Engineer: The target is methylated-DNA--protein-cysteine methyltransferase from Halalkalibacterium halodurans.

Target sequence: MNLYQDYYFSPIGPMEILASDTHVRHIRFSTTPSHQRPNEQTDHCIRELTDYFAGTLTQFTVSIHMRGTPFQQEVWKALASIPYGDTRTYQQIAALIGRENAYRAVGQAISHNPLALVIPCHRVVGKTGKLTGFAWGVERKKQLLDHEAQSRYVSLRNVFPSSFPSEK

Starting binder: MEVEEDWELLFKEFRKNMSDDEKKRVKRKVKQFRPQFKFYAKNHGGKVDDEEEKEIMKKFLEFFKAMLKNAKREREEEQ

Computed backbone of the complex, before any changes:
Amino acid sequence: MNLYQDYYFSPIGPMEILASDTHVRHIRFSTTPSHQRPNEQTDHCIRELTDYFAGTLTQFTVSIHMRGTPFQQEVWKALASIPYGDTRTYQQIAALIGRENAYRAVGQAISHNPLALVIPCHRVVGKTGKLTGFAWGVERKKQLLDHEAQSRYVSLRNVFPSSFPSEK
Amino acid sequence: MEVEEDWELLFKEFRKNMSDDEKKRVKRKVKQFRPQFKFYAKNHGGKVDDEEEKEIMKKFLEFFKAMLKNAKREREEEQ
């Protein structure tokens, strides 16, 4: 199997993309770069990451392959269903996969997410909305959630034009 | 002098002694980064001051320079 990698320097830090000939396999925030060996999959991923941070992409379409236990894959698939700009609690994810009492195990599976942003683990929050964990730091999680909320809000204002008085 | 001119000066210094191919790759990455950073900063609390932006630009260029250095080292180790 040929392996390819490239780097995307996002507004919240550098990201490493690892891909096969056919699928993106790993996306993470990186502090120690290696070498570039890009392919069509890394290029596609970087284009979508570019659009995501520009506020114009709400759903990733890049081909992915996730290696993990059956439980991990169930959790990651449930995360992928969380819409842009929405959140879920750990308990809501556990309920979605039919394991209501396993929210701590759900949290551990979320922490092993191989695909930052594409599998939107940043959209899972604590019961009161608290940002309790994120594999790449709570500050990045807050930045991602704020980004999605602000882009969604700007989009809604554009749909409801000048009929909304701004100074009232 | 605007932040764009500061980027050009920092980029010029960091690409010193790069091959033509390396310069082309750095230029492409800078073109991707700068507009996104400006958009992101504008939508997340207004303005990043000039000193903070310079520090972020330096970190970007240092990361990219480290990437080129590690790629060269890895090729030499495989020989």

Analyst: All structures and effects here are predicted, not measured.

Engineer: Binder A66, in helix 3, rests against target P33. Does A66M make the binder less effective?

Analyst: Yes, it is predicted to be less effective. No reliable pose emerges, perhaps because methionine is too long for the space beside that proline.

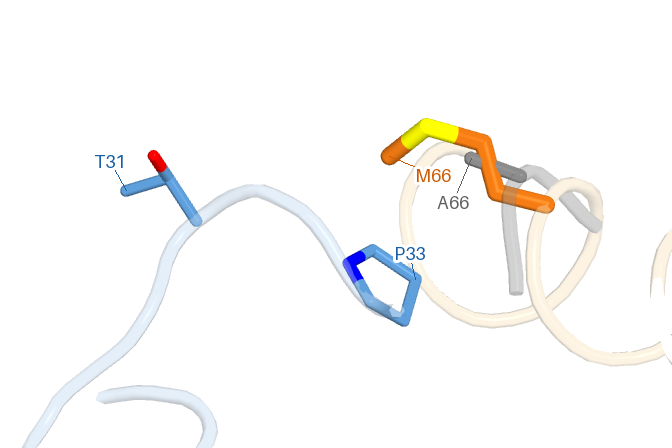
A66M near target T31 and P33, with the old side chain gray, the new one orange and target residues blue. In every panel, a dashed line is a polar contact in that particular model; the text follows the consensus of the predictions, so the two can differ.

Engineer: Binder K29, in helix 2, forms a salt bridge with target D6 and a hydrogen bond to the Y7 backbone. Does K29E weaken the interaction?

Analyst: Yes, the modelled interaction weakens. The pose becomes uncertain, and glutamate would probably repel the aspartate that lysine attracts.

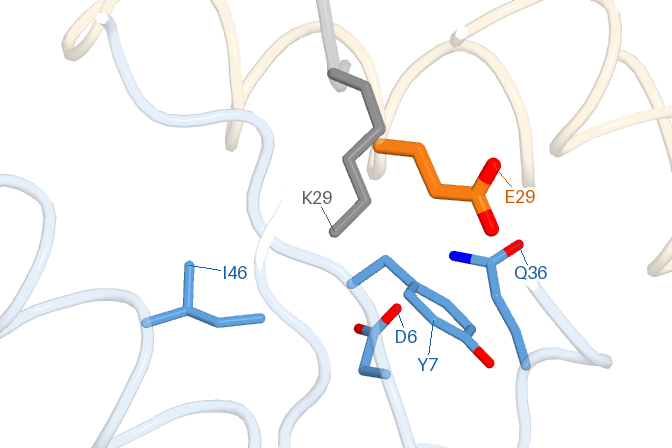
K29E overlaid on the earlier pose, with target D6, Y7, Q36 and I46.

Engineer: Binder F33, in helix 2, lies against target F9. Does F33Y weaken or strengthen the grip?

Analyst: It weakens the predicted grip. The binder has no dependable placement; possibly the added hydroxyl is buried without a partner.

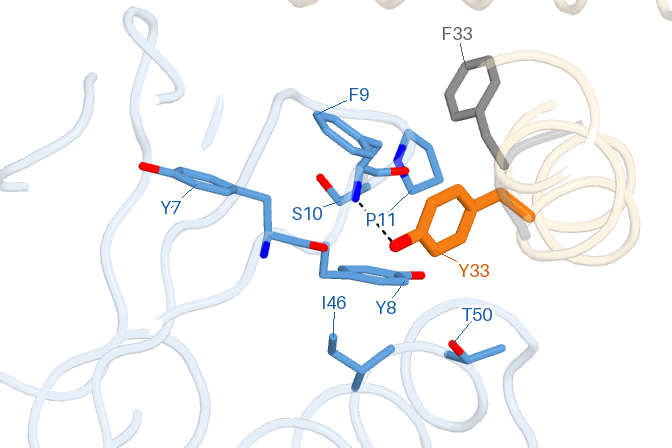
F33Y with target Y7, Y8, F9, S10, P11, I46 and T50.

Engineer: Binder Q36, in helix 2, hydrogen-bonds to target Y8 and touches Y8, P11 and T50. Is binding less effective with Q36M?

Analyst: Yes, according to the prediction. The pose is unresolved. Methionine is similar in size but lacks the amide, so the hydrogen bond may matter.

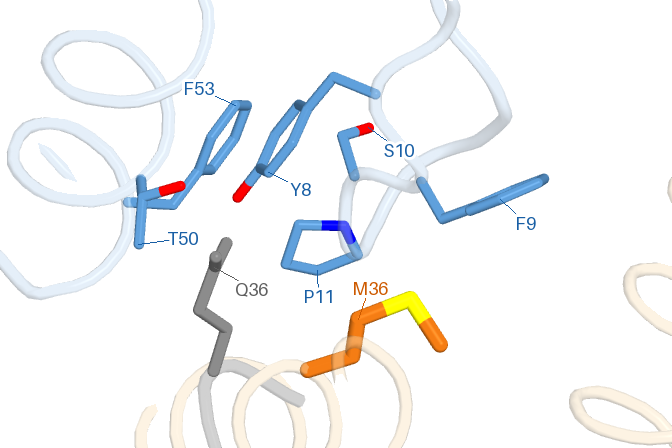
Q36M with target Y8, F9, S10, P11, T50 and F53.

Engineer: Binder Q32, also in helix 2, has no steady target contact. Does Q32R loosen the interaction?

Analyst: Yes, it is expected to loosen. The complex is uncertain, and there is no lost contact at this position to explain why.

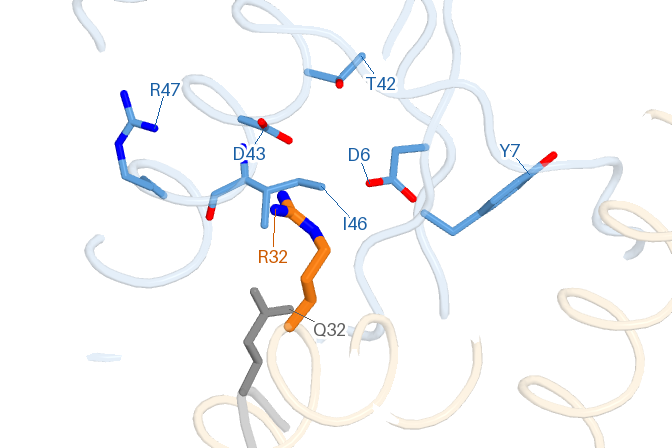
Q32R overlaid on the earlier pose, with target D6, Y7, T42, D43, I46 and R47.

Engineer: Binder N70, in helix 3, hydrogen-bonds to the backbone of target P33 and touches S34. Which way does N70K move the grip?

Analyst: The predicted grip is far weaker, with no trustworthy pose. Asparagine's short amide probably meets that loop at a distance lysine overshoots.

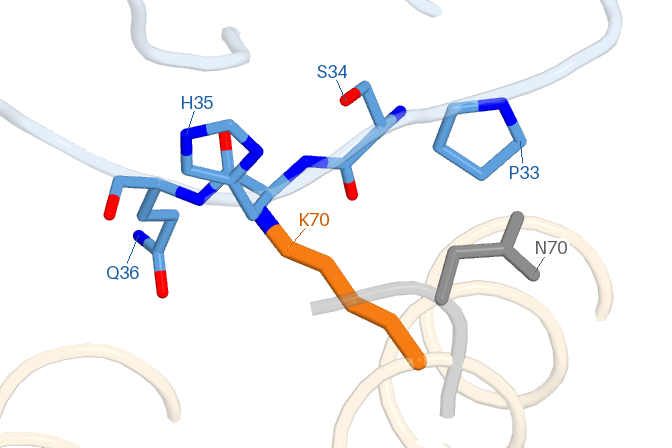
N70K overlaid on the earlier pose, with target P33, S34, H35 and Q36.

Engineer: Binder F37, in helix 2, sits against target P11. Does F37I make binding less effective?

Analyst: Yes, predicted binding suffers. No clear pose forms. Aromatic rings stack well on proline, and branched isoleucine may not supply that flat face.

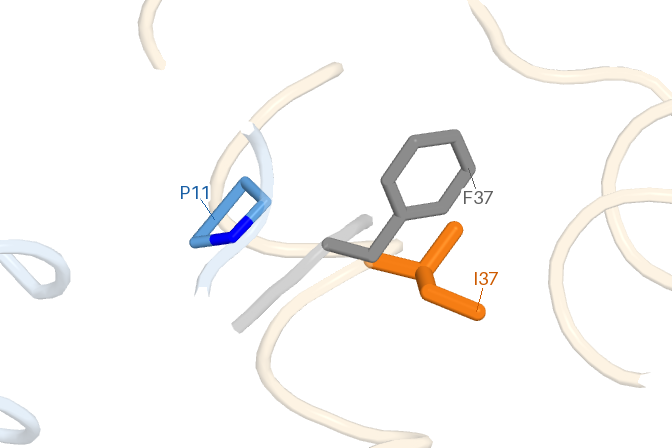
F37I with target P11.

Engineer: Binder F60, in helix 3, contacts target F9. Does F60L weaken the interaction?

Analyst: Yes, the computed interaction is weaker. The placement is too doubtful to reveal why leucine fares poorly.

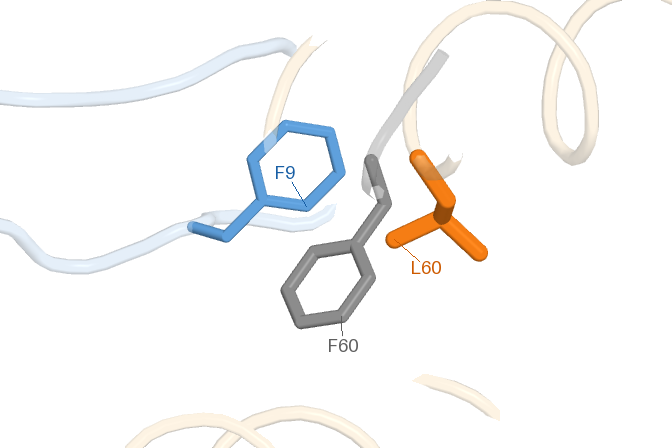
F60L overlaid on the earlier pose, with target F9.

Engineer: Binder A71, in helix 3, just grazes target H35. Does A71F strengthen or weaken the hold?

Analyst: It weakens the modelled hold and leaves the pose unsettled. A large, rigid ring may crowd this polar loop.

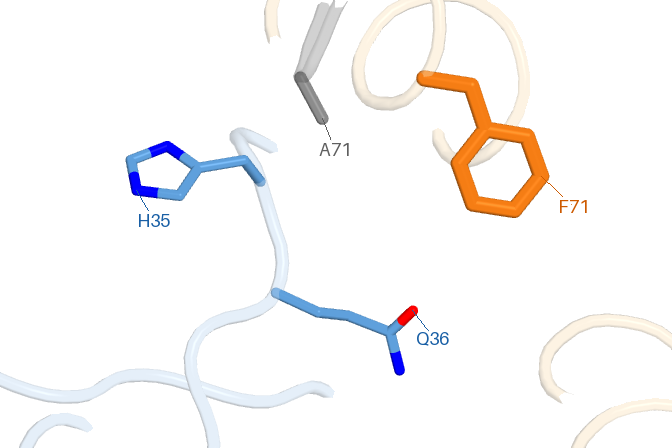
A71F overlaid on the earlier pose, with target H35 and Q36.

Engineer: Back at binder Q32, which lacks a steady contact, does Q32Y make the binder less effective?

Analyst: Yes, it is expected to bind less well, again without a credible pose. Tyrosine and arginine are both larger than glutamine, so room may be limited.

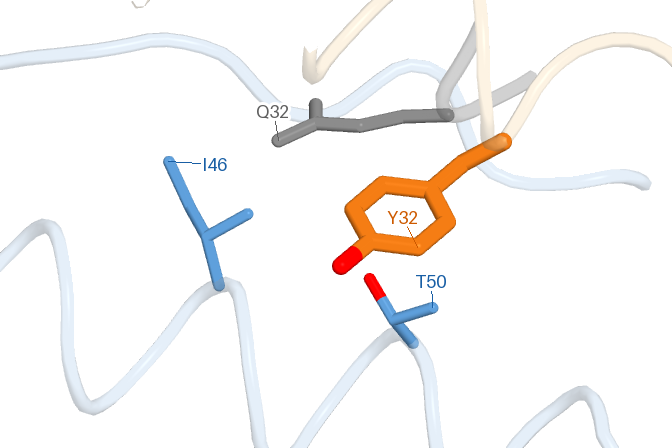
Q32Y with target I46 and T50.

Engineer: Returning to binder F60 and its contact with target F9, does F60N weaken the interaction?

Analyst: No, the predicted interaction is essentially as strong, and the working design remains the starting binder. Asparagine still touches target F9, but the pose shifts. Binder K29 reaches target F9, while binder Q32 meets target Y8 and hydrogen-bonds to the F9 backbone. Binder Q36 loses its hydrogen bond to target Y8, and binder F39 leaves target A54 and G55. These changes may cancel out. The ring seems dispensable, though the contacts don't explain why leucine does worse.

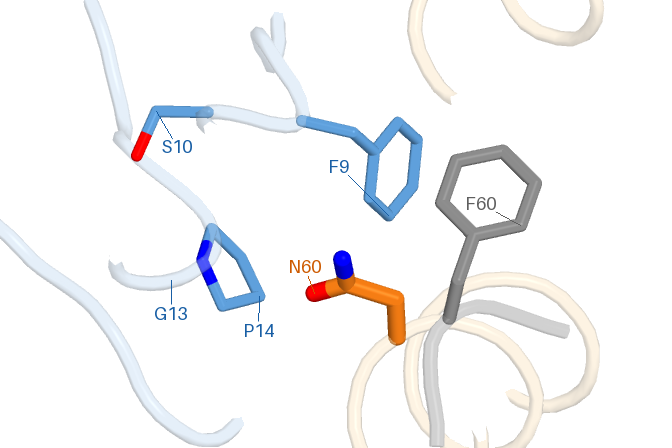
F60N with target F9, S10, G13 and P14.

Engineer: Binder F63, in helix 3, nestles among target Y7, F9, P14 and P33. What does F63M do to the grip?

Analyst: It greatly weakens the predicted grip. No convincing pose remains. Slender, flexible methionine probably cannot fill this patch of aromatics and prolines as a ring does.

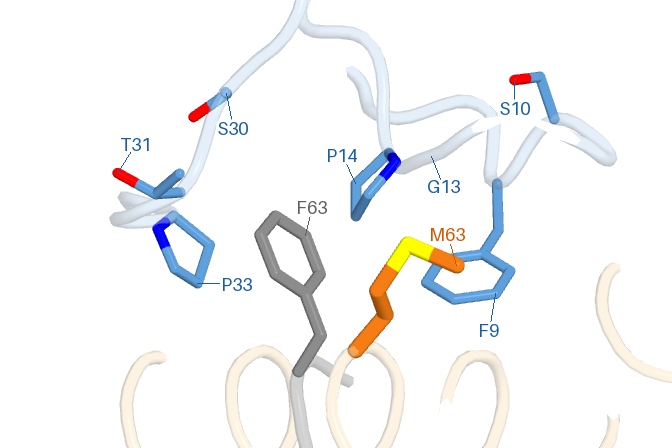
F63M overlaid on the earlier pose, with target F9, S10, G13, P14, S30, T31 and P33.

Engineer: Binder F39, in helix 2, leans on target A54 and G55. Does F39K make binding less effective?

Analyst: No, it is predicted to be more effective, and this becomes the working design. Lysine keeps the contact with target A54 as the pose shifts. Binder Y40 gains a hydrogen bond to target Q143 and touches L156, and binder A41 meets target Y153. Meanwhile, binder Y40 leaves target I12, and binder H44 loses target D146 and its hydrogen bond to the H147 backbone. The benefit may come from this repositioning more than from any lysine contact.

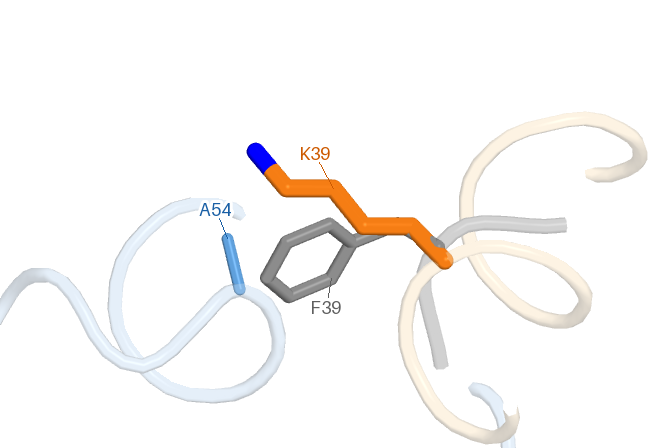
F39K with target A54, the old binder overlaid on the new pose.

Engineer: In this working design, binder A71 has no steady target contact. Does A71N weaken the interaction?

Analyst: No, the modelled interaction tightens, so the working design now carries F39K+A71N. Asparagine touches target H35 and hydrogen-bonds to both the backbone and side chain of target Q36. Binder N70 also meets target H35, and binder I56 reaches target L156. A compact amide seems to suit this loop, offering hydrogen bonds that neither alanine's nor phenylalanine's side chain can make.

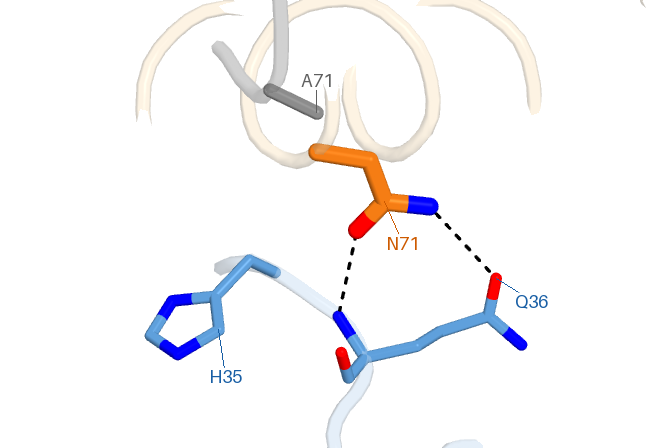
A71N with target H35 and Q36.

Engineer: Binder K59, in helix 3, hydrogen-bonds to the backbones of target F160 and P161, and touches both along with S162 and F164. Does K59P weaken or strengthen the grip?

Analyst: It strengthens the predicted grip and joins the working design. Proline makes no steady target contact. Binder W7 now meets target F9, and binder R25 touches target P38 and forms a salt bridge with D43. Binder Y40 and A41 leave target L156 and Y153, and binder N43 loses a hydrogen bond to the target A54 backbone. Proline usually disrupts helices, but releasing the target's C-terminal tail may let the binder settle better elsewhere.

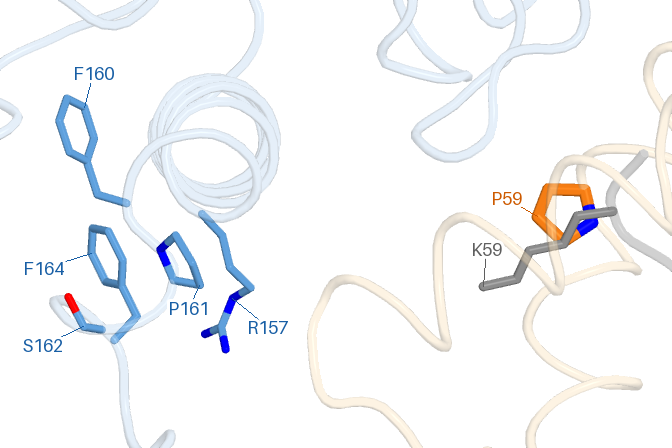
K59P with target R157, F160, P161, S162 and F164.

Engineer: Binder E55, in helix 3, has no steady target contact. Is the binder less effective with E55Y?

Analyst: Yes, in the prediction, so the working design keeps glutamate. Tyrosine lies against target R157 and F160, binder E52 hydrogen-bonds to the target L156 backbone, and binder P59 touches target F160. However, binder W7 and R25 lose the contacts they just gained. Engaging the tail appears to cost more useful interactions.

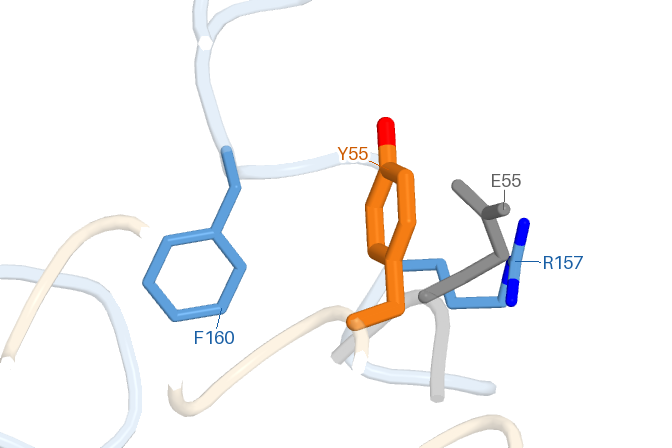
E55Y with target R157 and F160, the old binder overlaid on the new pose.

Engineer: Binder I56, in helix 3, now has no steady target contact either. Does I56E weaken the interaction?

Analyst: Yes, the computed interaction weakens. Glutamate makes no steady contact, yet binder K29, Q36 and F37 lose their packing against target F9, Y8 and P11, respectively. The effect looks indirect: isoleucine may help hold the binder's helices together.

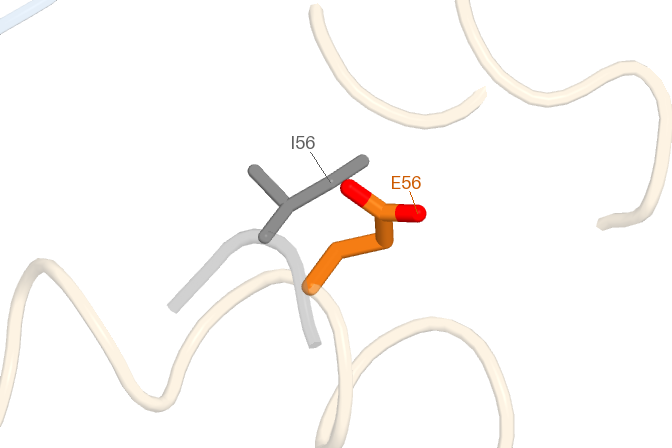
I56E, with no target residue close enough to be drawn.

Engineer: Which design is best overall?

Analyst: F39K+A71N+K59P, which is predicted to bind far better than the starting binder, with a confidently modelled interface.

Final sequence: MEVEEDWELLFKEFRKNMSDDEKKRVKRKVKQFRPQFKKYAKNHGGKVDDEEEKEIMKPFLEFFKAMLKNNKREREEEQ

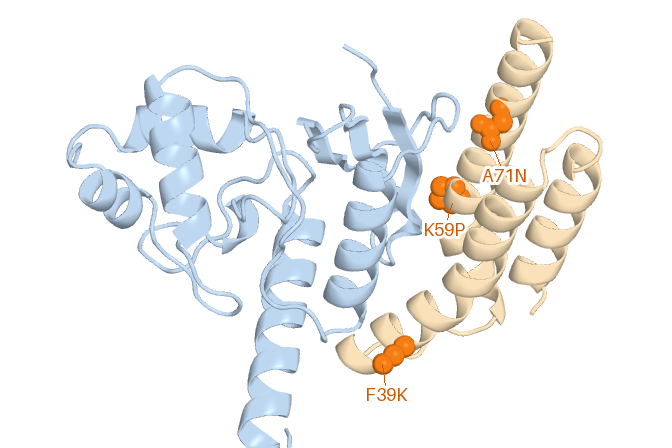
The final complex, with the target pale blue, the binder pale orange and the mutated side chains as orange spheres.

Engineer: What does this target want from a binder?

Analyst: The predictions favor aromatic cover over target Y7, F9, P11, P14 and P33, especially from binder F63, supported by F33 and F37. Binder W7, F60, F64 and M67 also surround target F9, although position 60 tolerates asparagine. Binder Y40 spans target P11, I12, F53 and H147, but no mutation tests it.

Around that patch, they favor matched polar groups: binder K29 and R25 opposite target D6 and D43, binder Q36 beside target Y8, and short amides at binder positions 70 and 71 along the target's P33 to Q36 loop. Lysine is preferred to phenylalanine at binder position 39, and proline to lysine at 59.

They disfavor extra bulk at binder positions 32 and 66, a ring at 71, a hydroxyl at 33, and negative charge at 29 or 56. They also caution against adding contacts with the target's tail at the expense of those around target F9 and D43.